# Mutating a minibinder against Migration and invasion enhancer 1

The target is Migration and invasion enhancer 1.

Target sequence: MSSSGGDGAGSGGTEPGDGCGNGSGSGSERRVHIMVEYCEPCGFGATYEELASAVKEEYPDIEIESRLGGTGAFEIEINGQLVFSKLENGGFPYEKDLMEAIRRARNGEPLHKITNSRPPCVLL

Starting binder sequence: DLEKAYEIIKKIFEKLGGDAEYFEKLFNRLSDEKKDKFLKWFIENAGDGVKNMHFHPIEKDGKDYLHANILAKGQPYELMIRFKDQ

Co-folded model of the target and the binder:
């Protein structure tokens, strides 16, 4: 909450727009926003932070944020489209698969659901 | 030595800000077999690379489990370990 002032920090982000934005389909990178909805009481927060760090290292200009999810959730949306679901796949996502989804989104390519996951919960 | 492994886990958990007394109460609800399986798993997979651990009870299909989430060596591990039947 207290860090919301860092987003949309004034005039710097609103000046570019007219006159140069015509090439949005000709290889220019598209805006990517990632939302991760995860079960905080399950202890998935550290996994989220590790994943978010990896994303920002590879794509420093990408916005990634999280919100509280239901039990067992670790659900990833790119630009509002669900691309990964732990509830469906059973395990956490591989970083490489998320990076490929981000690459596709930046290039305006169709997003596909990631159906592969890390091994599911080990029953001992 | 599995007793040493258990003490190491408790110390790591405390260093990470965890409630070791609560963990011990949950761990003691496991059978000796399940305790040994978890400790062996920890030695083999998590060892000295642990960045985070989280433990809590969970019910699934009418059965009670210890749910463990361990971030180690840049990898997220998730385990469910059956508690003793009451």
């Amino acid at each position: 909450m207290s860090s919301s002032g860092g987003d949309g920090a004034g005039s710097g982000g609103t000046e570019p727009g007219d006159g140069c934005g015509n090439g949005s389909g000709s290889g220019s990178e598209r805006r990517v926003h990632i939302m991760v909805e995860y079960c905080e009481p399950c202890g998935f927060g550290a996994t989220y932070e590790e994943l978010a760090s990896a994303v920002k290292e590879e794509y420093p200009d990408i916005e990634i944020e999280s919100r509280l999810g239901g039990t067992g959730a670790f659900e990833i949306e790119i630009n509002g489209q669900l691309v990964f679901s732990k509830l469906e796949n059973g395990g956490f996502p591989y970083e490489k698969d998320l990076m490929e989804a981000i690459r596709r989104a930046r290039n305006g390519e169709p997003l596909h659901k990631i159906t592969n996951s890390r091994p599911p919960c080990v029953l001992l | 030595d599995l007793e040493k492994a258990y003490e190491i886990i408790k110390k790591i958990f405390e260093k990470l800000g965890g409630d070791a007394e609560y963990f011990e109460k949950l761990f003691n609800r496991l059978s000796d077999e399940k305790k040994d399986k978890f400790l062996k798993w920890f030695i083999e997979n998590a060892g000295d690379g642990v960045k985070n651990m989280h433990f809590h009870p969970i019910e699934k299909d009418g059965k009670d489990y210890l749910h463990a989430n361990i971030l180690a060596k840049g990898q997220p591990y998730e385990l469910m370990i059956r508690f003793k039947d009451q």

Every structure and every change in binding described here is a computational prediction, not a measurement.

## 1. P76->A + L79->K

Both mutations lie in the binder's third strand, where P76 rests against target T47, F92 and R118, and L79 touches target L124. Predicted binding is far weaker, so the starting design remains the parent.

The variant cannot be placed reliably on the target. Alanine offers less surface than the proline ring, and lysine brings a charge beside a nonpolar side chain, so either could be responsible.

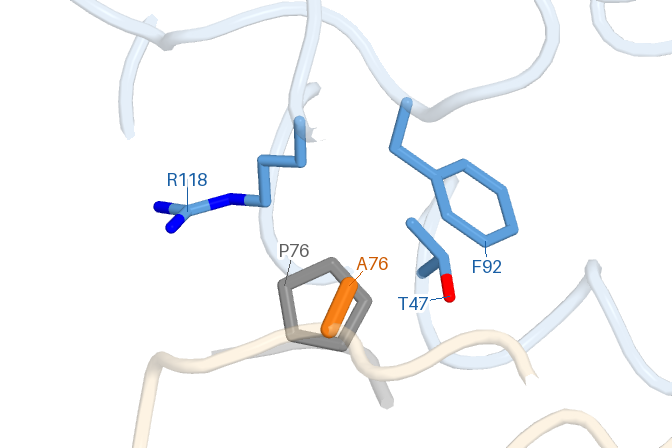
Binder P76->A beside target T47, F92 and R118, with the old side chain in gray, the new one in orange and target residues in blue. These views use one predicted model apiece and draw its polar contacts as dashes; the text follows the consensus of the predictions, so the two can differ.

## 2. N52->M + M80->L

In the binder's first strand, N52 touches target A46. In the third, M80 lies against target C121 and forms backbone hydrogen bonds with target V122 and L124. Together, the mutations make predicted binding much weaker.

No dependable bound structure emerges. Leucine can make the same backbone bonds as methionine, which suggests a problem of side-chain fit, though it could lie at either position.

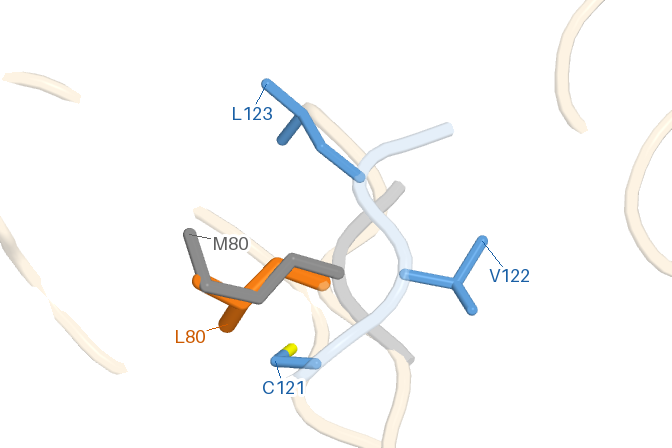
Binder M80->L with target C121, V122 and L123.

## 3. N52->Y

This variant changes only binder N52, the neighbor of target A46. It is predicted to bind more weakly than the parent.

Tyrosine still touches A46 but finds no additional partner. The larger ring may be awkward to accommodate, although the contacts do not explain the decline.

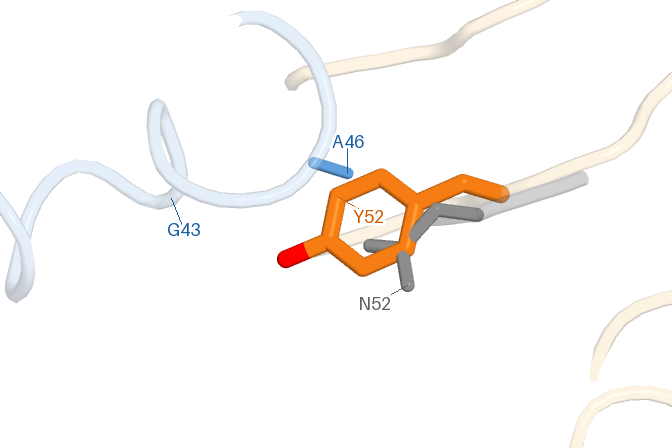
Binder N52->Y near target G43 and A46.

## 4. E78->D

Binder E78, in the third strand, forms a salt bridge with target K86, lies against target F44 and C121, and shares a backbone hydrogen bond with target V122. With aspartate here, predicted binding is far weaker.

The bound arrangement becomes uncertain. Aspartate keeps the charge but is one methylene shorter, so the site probably needs glutamate's reach to meet K86 while covering the nearby nonpolar surface.

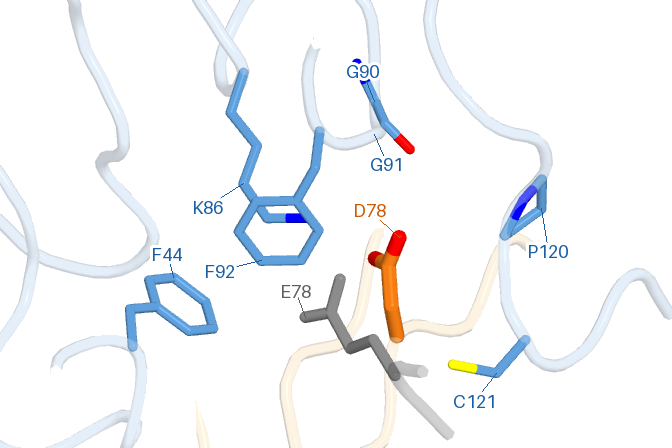
Binder E78->D among target residues including F44, K86 and C121.

## 5. E78->V

Valine now replaces binder E78, the partner of target K86, F44 and C121. The result is much weaker predicted binding.

There is no trustworthy complex to inspect. Valine generally suits strands, but it is short and uncharged, and that preference probably cannot make up for the salt bridge.

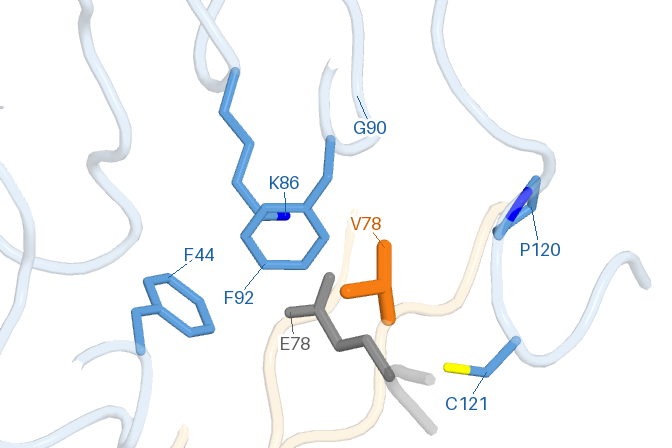
Binder E78->V with target F44, K86, F92 and C121.

## 6. N52->M + L79->I

In the parent, binder N52 meets target A46 and binder L79 meets target L124. Predicted binding comes out far weaker for this pair.

The binder's placement is unresolved. Both variants containing N52->M fare badly, which casts suspicion on it, but neither isolates it. Isoleucine branches closer to the backbone than leucine and could also fit poorly.

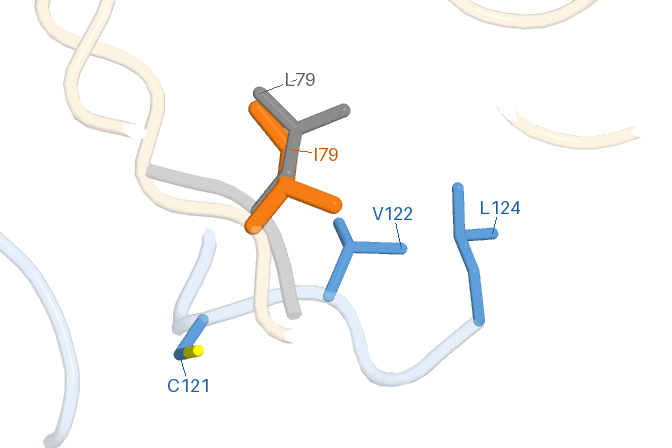
Binder L79->I beside target C121, V122 and L124.

## 7. L79->P

Binder L79 touches target L124 and sits between E78 and M80, which both pair with the target's backbone. Proline at this position leaves predicted binding much weaker.

No convincing binding mode is found. Proline lacks an amide hydrogen and restricts the backbone, so it plausibly distorts the stretch of strand that has to align with the target.

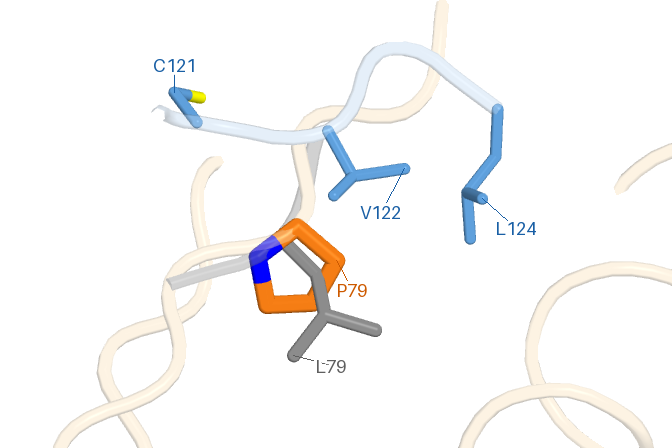
Binder L79->P with target C121, V122 and L124.

## 8. L71->F

From the binder's second strand, L71 leans against A46 and E50 on a target helix. The phenylalanine variant is predicted to bind far more weakly.

Its contacts cannot be assigned with confidence. A rigid aromatic ring may be too bulky for the space that leucine fills between strand and helix.

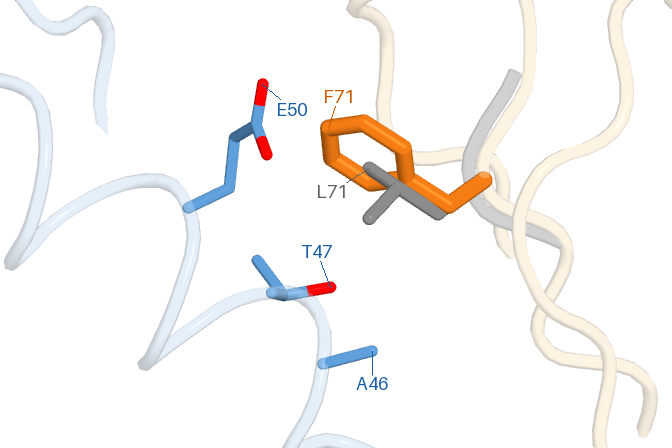
Binder L71->F, overlaid on the parent's pose, with target A46, T47 and E50.

## 9. K37->E + E78->L

K37, in the binder's third helix, only grazes target L124, while binder E78 pairs with target K86 and touches F44 and C121. Predicted binding is much weaker with both replaced.

The complex has no well-defined arrangement. Given the single mutations at position 78, losing glutamate is a likely cause, and the effect of the charge reversal at 37 remains unknown.

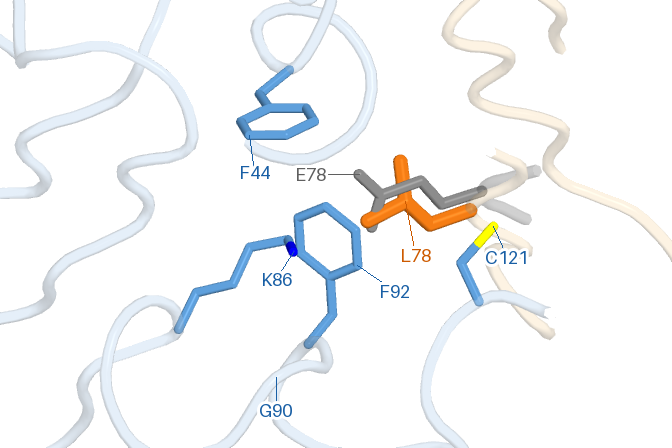
Binder E78->L near target F44, K86, F92 and C121.

## 10. Q75->E

Binder Q75, in the third strand, makes a hydrogen bond to R118 in a target loop. Predicted binding is stronger with glutamate, and this variant becomes the parent, carrying Q75->E forward.

The hydrogen bond becomes a salt bridge. Glutamate has nearly the same shape as glutamine, so it probably adds attraction to the positive arginine without requiring its neighbors to move.

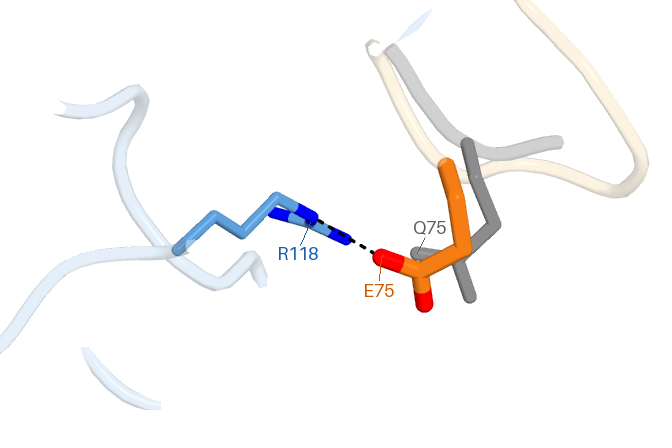
Binder Q75->E beside target R118.

## 11. N52->Y

Tyrosine replaces binder N52, next to target A46, this time with E75 present. Against the new parent, predicted binding is weaker.

Y52 keeps the A46 contact and gains a hydrogen bond to the backbone of target G43, but binder H56 loses its bond to the backbone of target P41. That trade may contribute here, though the decline on both parents suggests a more general mismatch. A new hydrogen bond need not improve an interface as a whole.

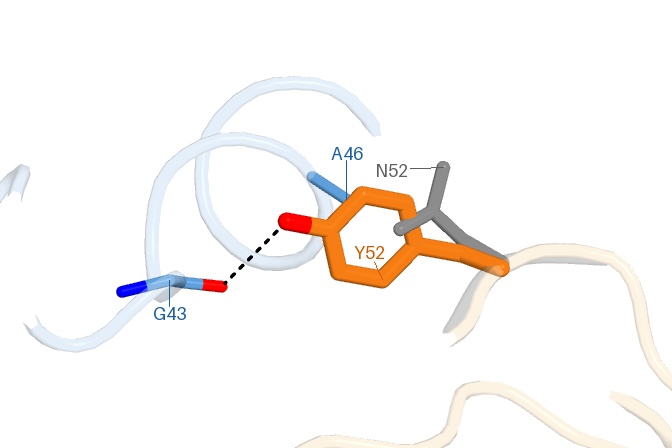
Binder N52->Y with target G43 and A46.

## 12. L71->I + I81->F

Binder L71 contacts target A46 and E50, and binder I81, in the third strand, contacts target L124. This combination gives far weaker predicted binding.

Both new side chains keep those partners, while binder L79 moves from target L124 to V122. The altered shapes may disturb the packing around L124, but the effect cannot be assigned to either mutation alone.

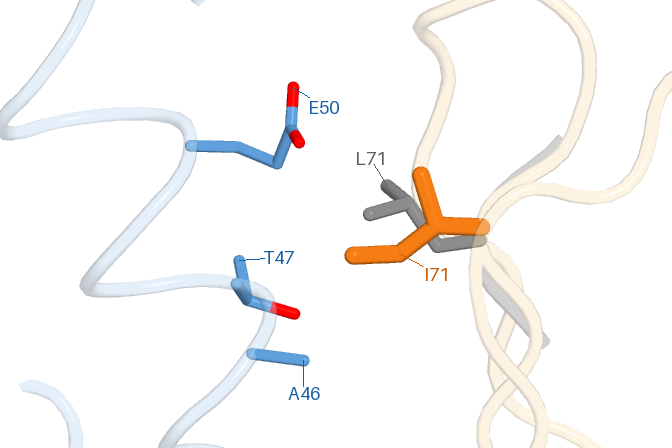
Binder L71->I beside target A46, T47 and E50.

## 13. E75->D + E78->L

These mutations replace the binder glutamates that form salt bridges with target R118 and K86, respectively. Binding is predicted to be much weaker.

The variant finds no reliable position on the target. Leucine cannot pair with K86, in keeping with the earlier losses at 78. Whether the shorter aspartate could still reach R118 is left open.

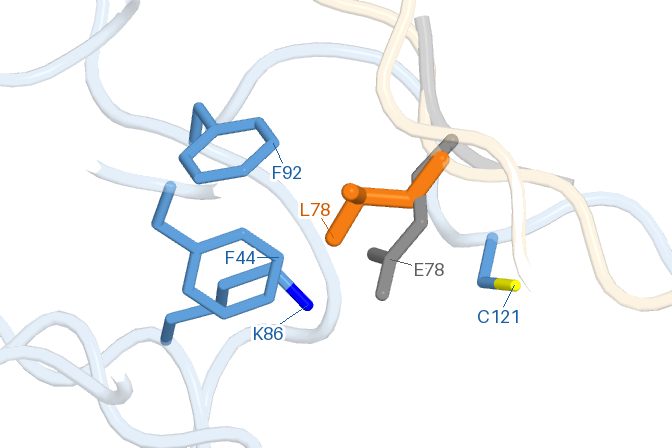
Binder E78->L, superimposed on the parent's pose, with target F44, K86, F92 and C121.

## 14. D19->N

D19 sits in a binder loop and has no lasting contact with the target. Predicted binding is essentially unchanged, and the parent is kept.

Asparagine makes no steady contact either. Removing a charge away from the interface appears to matter little here.

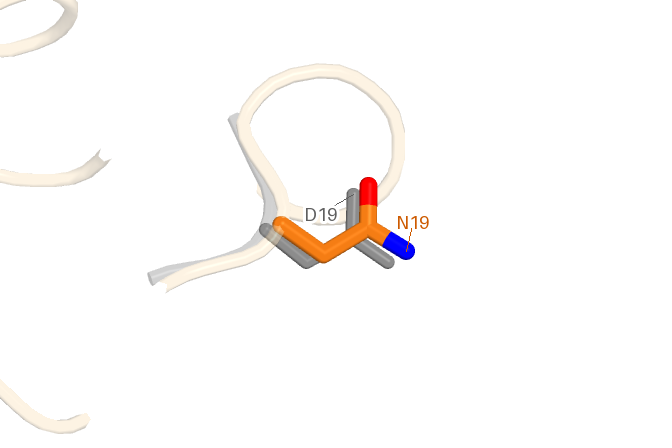
Binder D19->N, with no target residue near enough to be drawn.

## 15. E78->Q + I81->F

Binder E78 bridges to target K86 and lies against F44 and C121, while binder I81 touches target L124. The variant shows far weaker predicted binding.

The binder shifts on the target. Q78 makes a hydrogen bond to K86 in place of the salt bridge and trades target F44 for F92, keeping its contacts with target C121 and V122. F81 still meets L124. Elsewhere, binder M80 gains contact with target L123, binder H56 loses its bond to target P41, and binder H67 leaves target C42.

Glutamine preserves glutamate's length, so the result suggests that charge matters too, although I81->F may share the blame.

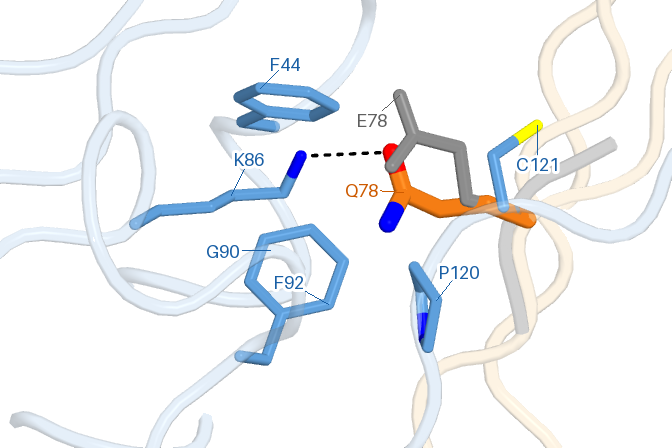
Binder E78->Q among target F44, K86, F92 and C121.

## 16. L71->Q + E78->F

Binder L71 rests on target A46 and E50, and binder E78 engages target K86, F44 and C121. Changing both makes predicted binding much weaker.

The modelled complex is too uncertain to read. Glutamine puts a polar group at a packing site, and phenylalanine replaces a salt bridge partner with a bulky ring. Either could be costly.

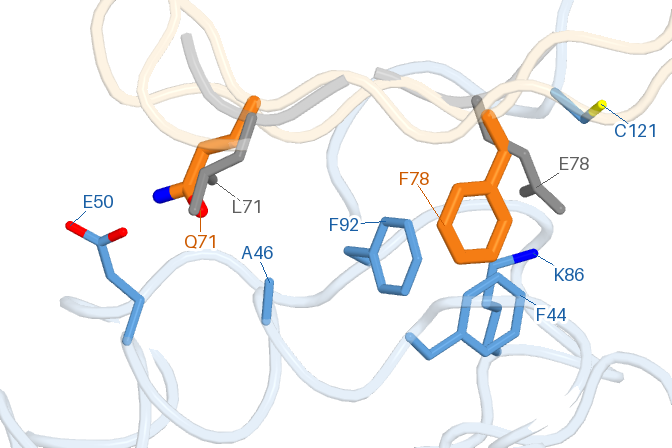
Binder L71->Q + E78->F, overlaid on the parent's pose, with target F44, A46, E50, K86, F92 and C121.

## 17. A20->V + H56->A

A20, in the binder's second helix, has no persistent target contact. H56, in its first strand, touches target P41 and C42 and hydrogen-bonds to the P41 backbone. The pair yields stronger predicted binding, so both mutations join Q75->E in the parent.

Neither new residue steadily touches the target. Instead, binder H54 takes over the bond to P41 and gains contact with C42. Meanwhile, binder H67 loses contact with target F44, and binder N69 loses its bond to the C42 backbone.

Trimming residue 56 may let H54 settle more favorably against the target. V20 could also help through the binder's own fold, and the two effects cannot be separated.

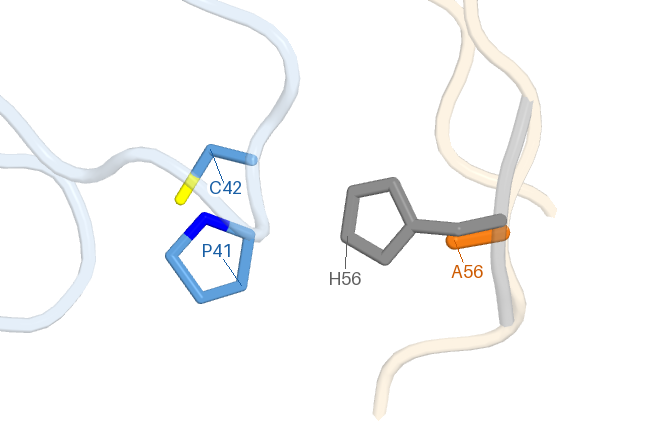
Binder H56->A beside target P41 and C42.

## 18. I81->F

Binder I81, which lies against target L124, is now mutated alone. Predicted binding is weaker, and the parent keeps its isoleucine.

Phenylalanine still touches L124, so the contacts offer no clear explanation. A flat ring may fit there less well than a branched aliphatic chain. It may therefore have contributed to the larger losses in variants 12 and 15, although those had a different parent.

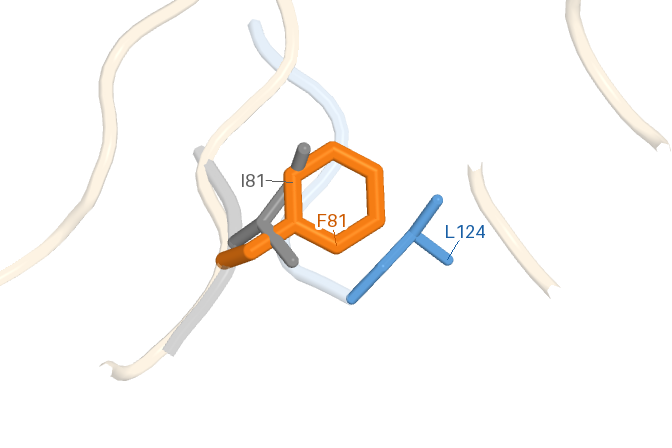
Binder I81->F with target L124.

## The resulting design

The best design carries A20->V + H56->A + Q75->E. Its predicted binding is far stronger than that of the starting design, and its interface is modelled with confidence.

Final binder sequence: DLEKAYEIIKKIFEKLGGDVEYFEKLFNRLSDEKKDKFLKWFIENAGDGVKNMHFAPIEKDGKDYLHANILAKGEPYELMIRFKDQ

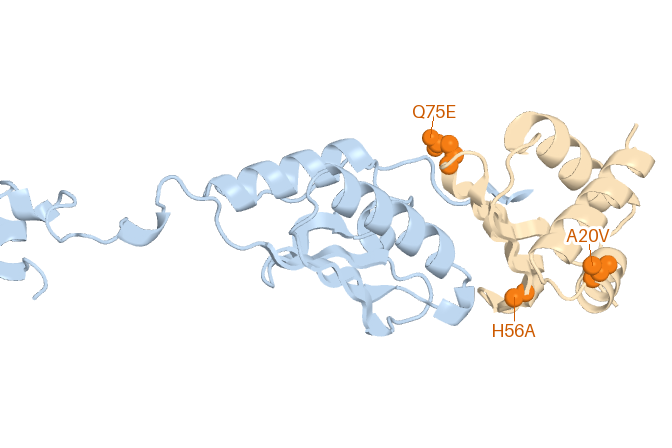
The whole final complex, with the target in pale blue, the binder in pale orange and side chains that differ from the start as orange spheres.

## What this target wants from a binder

The predictions favor a binder strand whose backbone, at positions 78 and 80, pairs with target V122 and L124. The clearest side-chain preference is glutamate at 78, which appears to supply both the length and the charge to meet target K86. Glutamate is also favored at 75, opposite target R118.

Around these salt bridges, the favored design keeps its nonpolar contacts: binder P76 against target T47, F92 and R118, binder L71 against target A46 and E50, and binder M80 against target C121. Binder L79 and I81 gather around target L124, along with K34 and W41. The salt bridge from binder K51 to target E50 and the contact of binder Y65 with target L123 also persist, though no mutation tests them.

Near target P41 to A46, the predictions favor a compact N52 on the binder, with H54 bonding to the target backbone. Alanine at 56 is supported only in combination with valine at 20.

They argue against shortening or neutralizing binder E78, putting proline at 79 in the pairing strand, and introducing the aromatic rings tried at 52, 71 and 81.